User: Which surface of this peptidylprolyl isomerase from Parabasalia does the nanobody cover?

Target: MGFLLLFYLIKYIISLQANDSRLKIGIIKAAPNCDRWIEDGNWIYAHIVARVEGRDEPVLNTYNDKPMYLMVNNSKFIPGFNIGLRGACEFETRRITIPPELAYGDKFVDGLFGPQATWTVDAEILEILKDISI

Starting nanobody: QVQLVESGGGLVQAGGSLRLSCAASGRNVSGYVIGWFRQAPGKERDIVAAITWSSPSTYYADSVKGRFTISRDNAKNTVYLQMNSLKPEDTAVYYCNARDLFDPNVDEYDSWGQGTQVTVSS

Predicted structure:
Amino acid sequence: MGFLLLFYLIKYIISLQANDSRLKIGIIKAAPNCDRWIEDGNWIYAHIVARVEGRDEPVLNTYNDKPMYLMVNNSKFIPGFNIGLRGACEFETRRITIPPELAYGDKFVDGLFGPQATWTVDAEILEILKDISI
Amino acid sequence: QVQLVESGGGLVQAGGSLRLSCAASGRNVSGYVIGWFRQAPGKERDIVAAITWSSPSTYYADSVKGRFTISRDNAKNTVYLQMNSLKPEDTAVYYCNARDLFDPNVDEYDSWGQGTQVTVSS
């Protein structure tokens, strides 16, 4: 009896923490079909528009230049970006709203963003490069 | 990472102008913030100005506002620093720096060019 109650309490606590650590994902443009989707280790060719709380203009907008090649689940990326890209369909555009704890936390860059900033990243998936090392 | 090459430094009289160039190459240049820094002898490197490749976002240190202008030419992968109304206290080695916007350590300055000397005589 006490052992089962402990398991329920642990599951409940884990559920509460999952709900408190939220990455928001919205679909701006659905893919026509989802034959291919992003998995960890995939390289993608994507347009990225990144916005940070407190600024009107994007801090990055690849539509003004060229798309980026990115490896998903790259340890050199902020966690919310990696998590937010998983499962995206080829040709999808998604919006990833990244809370500070999954972005930069207390870090800041003078002239660009302050501490505890929420980020919003729009990613248009142009190509998923399965089983290709770049 | 990106590779950076500064150019355009030199000797100029106070009140004069110079334009510095920072040529960038490498993968995903669009995802970087390019900054100009300067270091006078015996002093720390100080930020002067910064720009993103893919948006109109710019930053200027108070000491240079109204005198310096940062700009970019994406076709040439080059960032410029136009320095007008130069003063002797602007004398320094000027460095460009690139920071990856998605790197968790974006607040660290780890990709630098070789530097270009600017000397302003009175």

Expert: It covers a patch of strands, loops and short helical segments. CDR1 lies near target Asp65, Met68 and Tyr69, while CDR2 follows the stretch from Arg55 to Asn64. CDR3 reaches a hydrophobic area around target Leu60, Ile78 and Phe81, along with the loop carrying Tyr104 and Lys107. Numbering is sequential along each chain and follows no antibody scheme.

All structures and binding outcomes here are computational estimates, and none has been measured. Each mutant is compared with the incumbent, the best design so far.

User: What does Tyr59Asp do in the binder's CDR2?

Expert: Predicted affinity falls. The tyrosine rests against target Asp110 and Gly111, whereas aspartate reaches only Gly111. Removing the ring and placing a negative charge near Asp110 may both be costly. The starting design remains the incumbent.

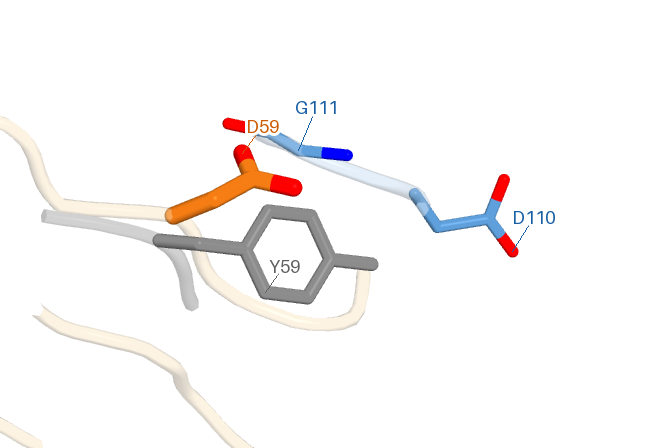
Tyr59Asp, with the old side chain in gray, the new one in orange, and target Asp110 and Gly111 in blue. Throughout, dashed lines are the polar contacts of just the one model drawn; the text follows the consensus of the predictions, so the two can differ.

User: And Thr52Ser, in the same loop?

Expert: Predicted binding is weaker, so threonine stays. Its packing against target Val59 gives way to a hydrogen bond with that residue's backbone, and binder Ser30 gains one to the backbone of target Lys66. These polar contacts apparently do not make up for threonine's methyl group.

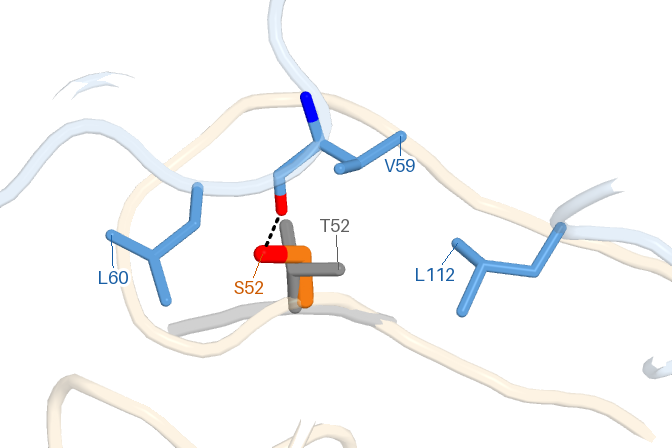
Thr52Ser beside target Val59, Leu60 and Leu112.

User: How does Gly31Asn fare in CDR1?

Expert: It is computed to be unfavorable and is dropped. Glycine only grazes target Leu60 and Met68. Asparagine settles against Met68, but among other shifts, binder Asn28 loses its packing there and binder Ser30 loses its packing on target Asp65. A side chain here may displace its neighbors.

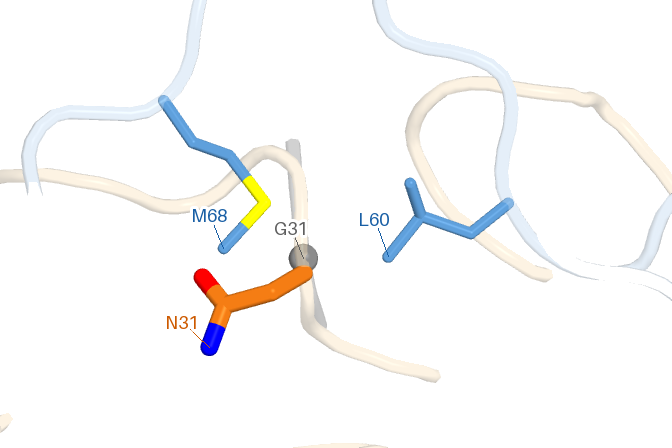
Gly31Asn with target Leu60 and Met68.

User: What about Leu101Phe in CDR3?

Expert: Predicted affinity is about the same, and leucine is retained. Both residues contact target Val59 and Leu60 and make a backbone hydrogen bond to target Tyr104. The ring also reaches target Ala50 and Trp119, so there seems to be room for it, but the added contact brings no clear benefit.

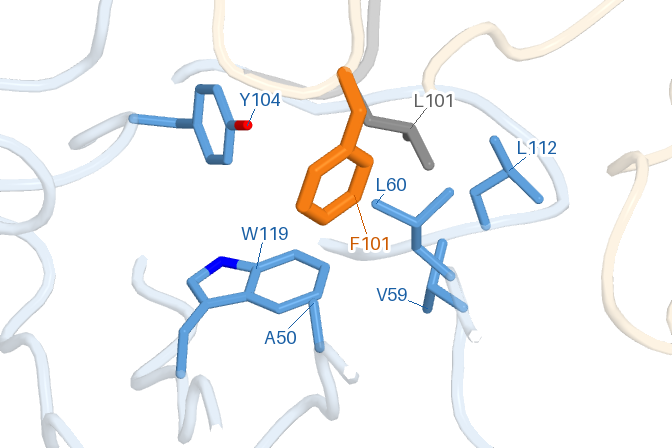
Leu101Phe among target Ala50, Val59, Leu60, Tyr104 and Trp119.

User: Does Pro104Ser in the binder change anything?

Expert: Predicted binding holds level, so proline stays. It lies against target Lys76, Phe77 and Ile78. Serine keeps the Ile78 contact and the backbone hydrogen bond to target Lys107, while bonding to the backbone of Lys76. The new polar contacts may offset the lost packing.

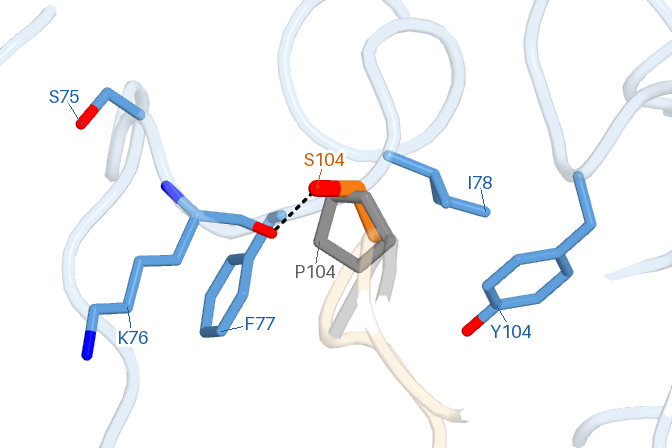
Pro104Ser near target Lys76, Phe77 and Ile78.

User: What happens with Asn105Ser next door?

Expert: This is a predicted gain, and the mutant becomes the incumbent. Asparagine hydrogen-bonds to target Lys107, which serine hardly reaches, so the local contact does not explain the result. Elsewhere, binder Phe102 gains packing on target Ile78 and Trp119, and binder Thr52 on target Leu112, while binder Ser30 and Pro104 lose some. The smaller residue may let the loops settle differently.

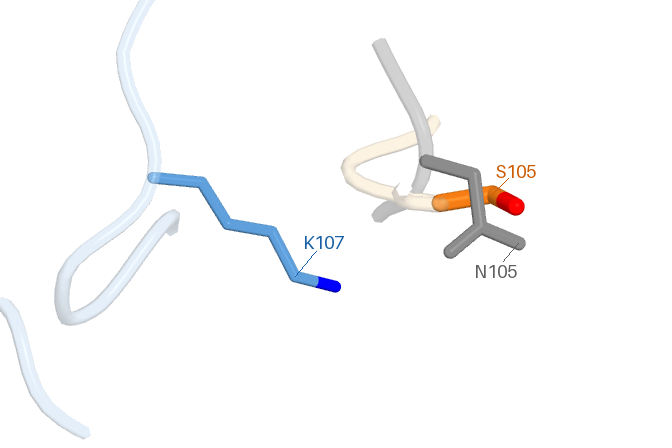
Asn105Ser beside target Lys107.

User: On that background, what does Thr52Arg do?

Expert: Predicted affinity falls sharply, and the substitution is discarded. Threonine now sits against target Leu112, but the arginine mutant cannot be placed reliably on the target, so its contacts are unknown. Together with the serine result, this suggests that the site suits a compact side chain with some nonpolar surface.

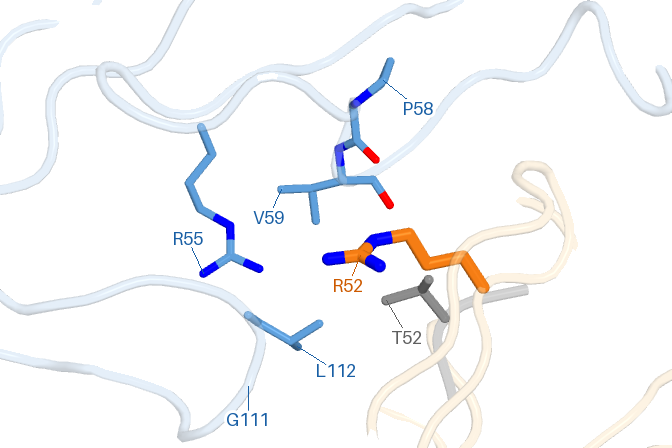
Thr52Arg with target Arg55, Pro58, Val59 and Leu112.

User: How about Phe102Leu in CDR3?

Expert: Predicted binding is stronger, and Leu102 joins Ser105 in the incumbent. Phenylalanine occupies a hydrophobic pocket lined by target Ile48, Leu60, Met68, Phe77, Ile78, Phe81 and Trp119. Leucine touches just Leu60, Phe77 and Phe81, but preserves the hydrogen bond between its backbone and that of Ile78.

Binder Ser55 also gains contact with target Val59, and framework Asn74 bonds to the backbone of target Asn64. A smaller hydrophobic residue may seat the whole nanobody more comfortably.

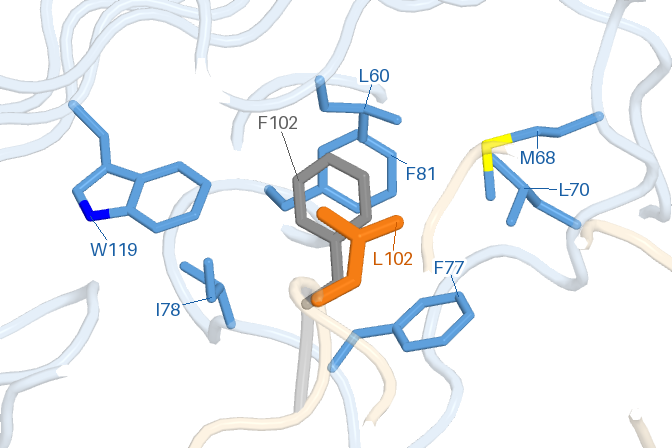
Phe102Leu among target Leu60, Phe77, Ile78, Phe81 and Trp119.

User: What follows from Asp100Glu in that loop?

Expert: There is no clear change in predicted affinity, and aspartate stays. It only skims target Phe77 and Tyr104, and glutamate is similarly loose against target Met68, Lys76 and Phe77. Contacts elsewhere come and go, seemingly in balance.

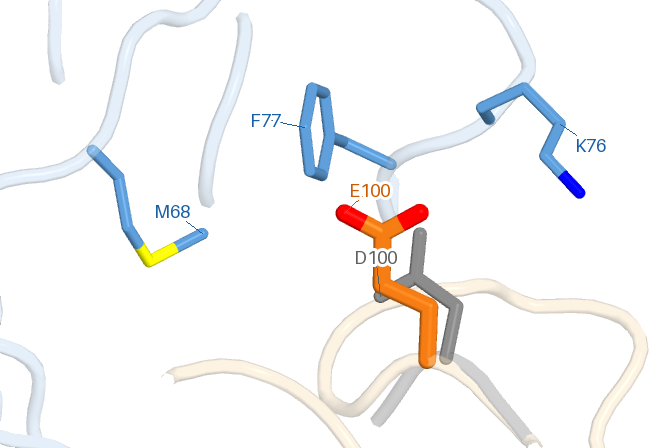
Asp100Glu near target Met68, Lys76 and Phe77.

User: And Arg99Ile, just before it?

Expert: The predicted loss is large, so arginine is kept. It makes only glancing contact with target Tyr104, Phe108 and Val109, while isoleucine actually packs against Val109. These contacts do not account for the loss. Arginine's charge or length might help shape CDR3, which is rich in acidic residues.

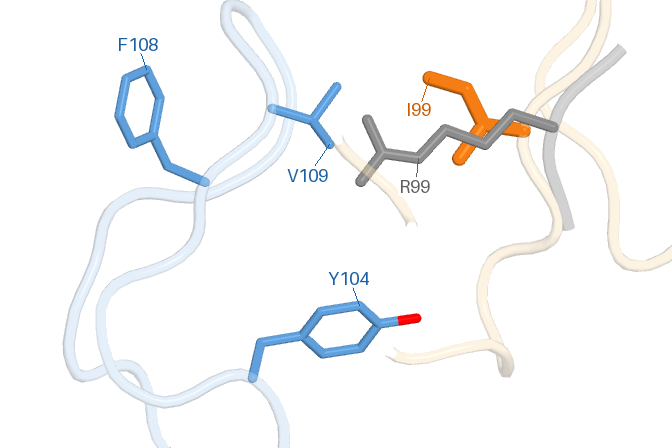
Arg99Ile beside target Tyr104, Phe108 and Val109.

User: What is the effect of Asp107Tyr in CDR3?

Expert: It is computed to be roughly neutral, leaving the incumbent in place. A salt bridge to target Lys107 is exchanged for packing against target Phe108. The two interactions may be of similar value here.

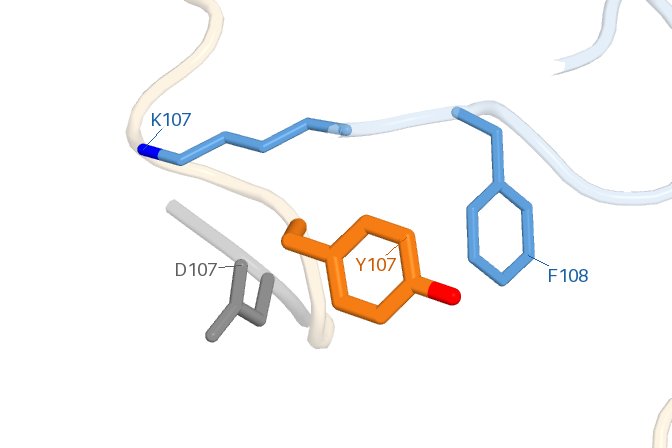
Asp107Tyr with target Lys107 and Phe108.

User: How does the binder respond to Asp103Ser?

Expert: Predicted binding is much weaker, and aspartate stays. It leans on target Lys76, whereas serine instead makes a backbone hydrogen bond to target Tyr104. Binder Pro104 shifts its packing from Tyr104 to Lys76, and binder Ser55 leaves target Val59. The negative charge may complement the lysine or support the loop's shape, although no salt bridge is modelled.

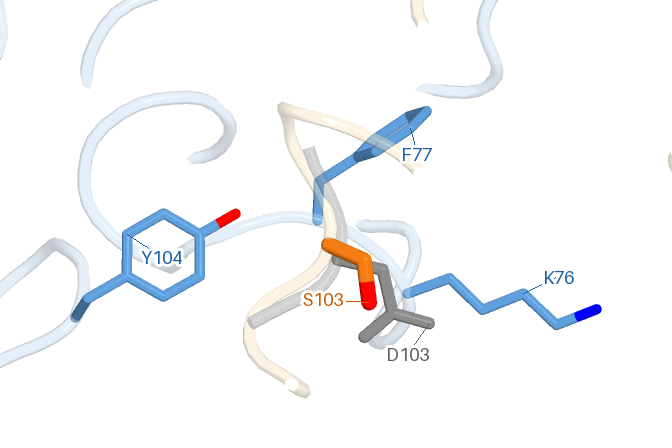
Asp103Ser near target Lys76, Phe77 and Tyr104.

User: What does Leu102Gln do?

Expert: Predicted affinity drops steeply, so leucine remains. It contacts target Leu60, Phe77 and Phe81, while the glutamine mutant has no dependable bound arrangement. Burying a polar amide is probably costly in a pocket that accommodates both leucine and phenylalanine.

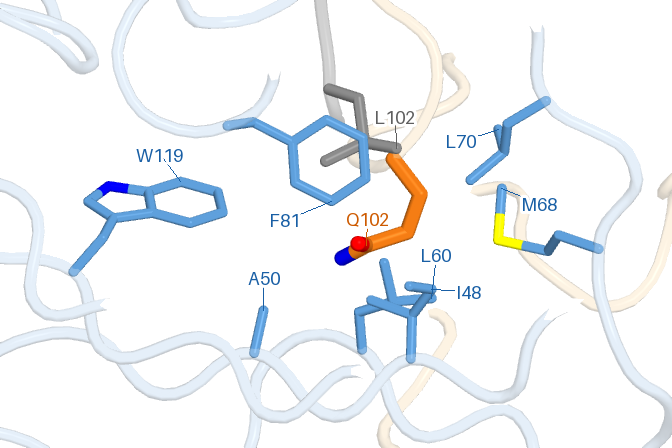
Leu102Gln laid onto the earlier design's pose, among target Ile48, Leu60, Met68, Phe81 and Trp119.

User: What about Arg99Ala?

Expert: This is computed to be strongly unfavorable and is not carried forward. Arginine's light contacts with the target loop around Tyr104 disappear, and alanine makes no lasting contact of its own. As with isoleucine, the contacts leave the size of the loss unexplained, but both results fit an electrostatic or structural role for arginine.

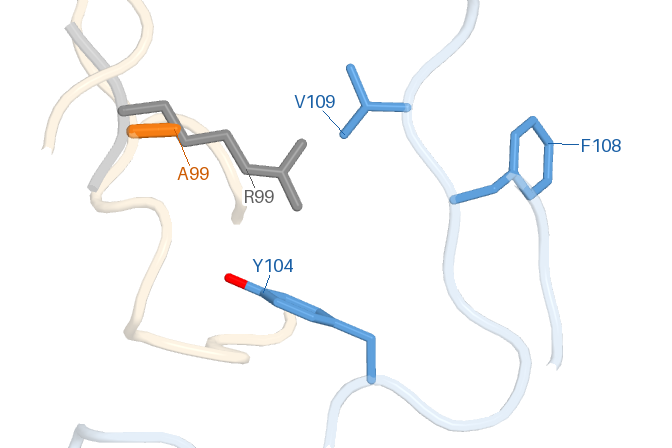
Arg99Ala with target Tyr104, Phe108 and Val109.

User: How does Ser105Gln compare with the incumbent?

Expert: Predicted binding is essentially unchanged, and serine stays. Where serine brushes target Lys107, glutamine hydrogen-bonds to the backbone of target Ser75, and binder Asn74 loses its bond to target Asn64. Since the longer glutamine does about as well, small size alone cannot explain serine's advantage. Asparagine in particular may suit this loop less well.

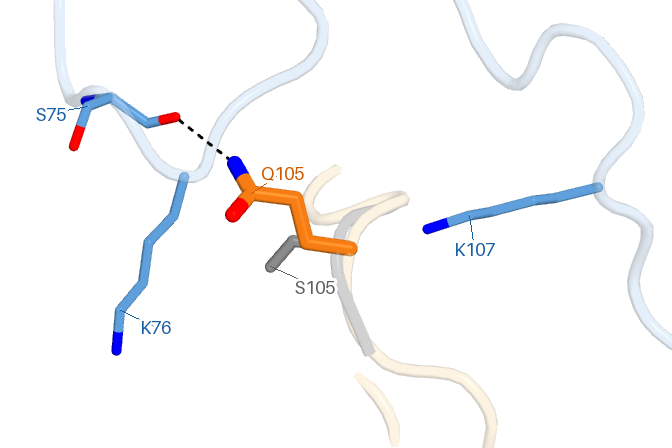
Ser105Gln beside target Ser75, Lys76 and Lys107.

User: Back in CDR2, what comes of Tyr59Phe?

Expert: Predicted affinity hardly moves, so tyrosine is retained. Its packing against target Asp110 and Gly111 dwindles to a faint touch on Gly111. The hydroxyl and that packing thus seem dispensable, and the earlier loss with aspartate more likely reflects its charge or the missing ring.

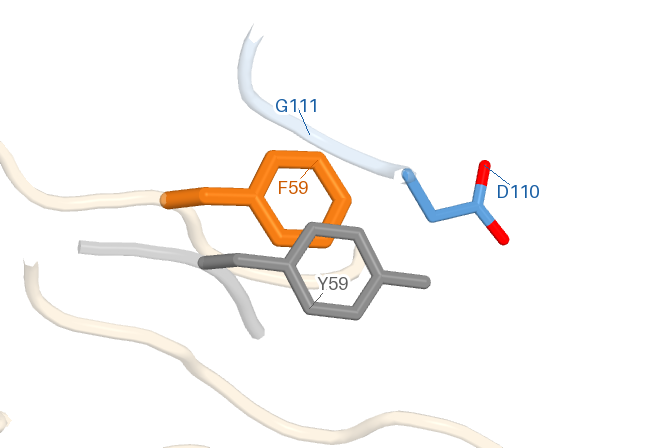
Tyr59Phe near target Asp110 and Gly111.

User: And Ser57Ile in the same loop?

Expert: Predicted affinity rises, making this mutant the incumbent. Serine hydrogen-bonds to target Arg55, whereas isoleucine nestles against target Arg55, Glu57, Val59 and Leu112. Its branched side chain probably covers the nonpolar residues and the carbon stems of the charged ones, outweighing the lost bond.

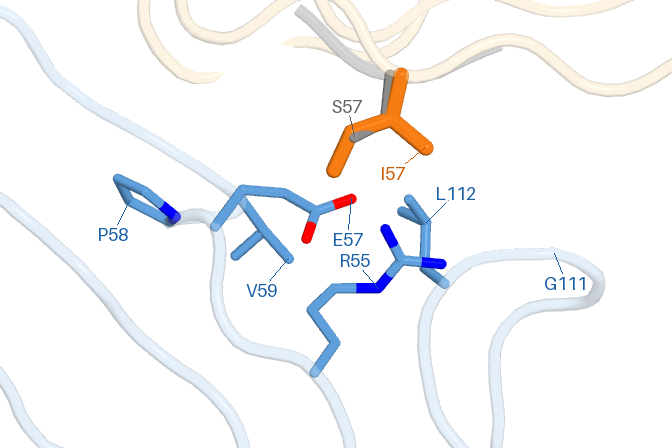
Ser57Ile among target Arg55, Glu57, Val59 and Leu112.

User: Which design is best overall?

Expert: The one combining Ser57Ile, Phe102Leu and Asn105Ser. Its predicted binding is much stronger than that of the starting nanobody, and its interface is modelled with confidence.

Final nanobody: QVQLVESGGGLVQAGGSLRLSCAASGRNVSGYVIGWFRQAPGKERDIVAAITWSSPITYYADSVKGRFTISRDNAKNTVYLQMNSLKPEDTAVYYCNARDLLDPSVDEYDSWGQGTQVTVSS

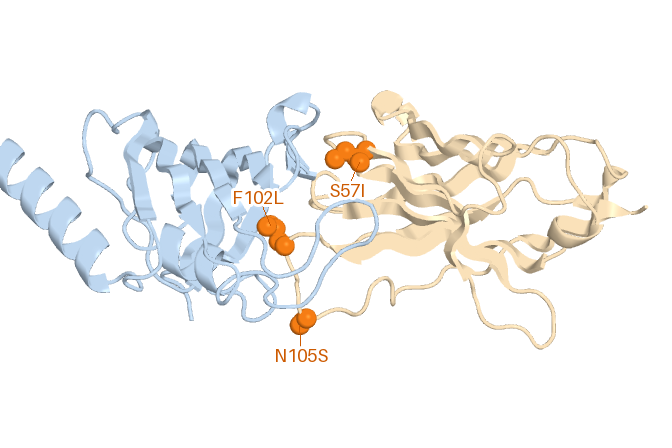
The whole final complex, with the target in pale blue, the binder in pale orange, and side chains that differ from the start as orange spheres.

User: What does this target want from a binder?

Expert: The predictions favor a hydrophobic CDR3 tip secured by backbone hydrogen bonds, with binder Leu101, Leu102 and Pro104 bonding to target Tyr104, Ile78 and Lys107, respectively. At binder position 102, leucine is preferred to phenylalanine. Nearby, they favor keeping Asp103 against target Lys76, and keeping Arg99, which hydrogen-bonds to target Tyr104 in the final model. Serine or glutamine suits position 105.

In CDR2, they favor threonine at 52 and a branched hydrophobic residue such as isoleucine at 57, both against target Leu112. Binder Asn28, Ser30, Trp53, Ser54 and Ser55 supply further modelled hydrogen bonds, though no substitution tests them. There is some latitude elsewhere in the binder, with phenylalanine tolerated at 59 or 101, glutamate at 100, serine at 104 and tyrosine at 107.

The predictions argue against polar glutamine at 102, serine or arginine at 52, aspartate at 59 and asparagine at 31 or 105. They also strongly disfavor the uncharged replacements tried for Arg99 and Asp103, even though those residues make little direct contact with the target.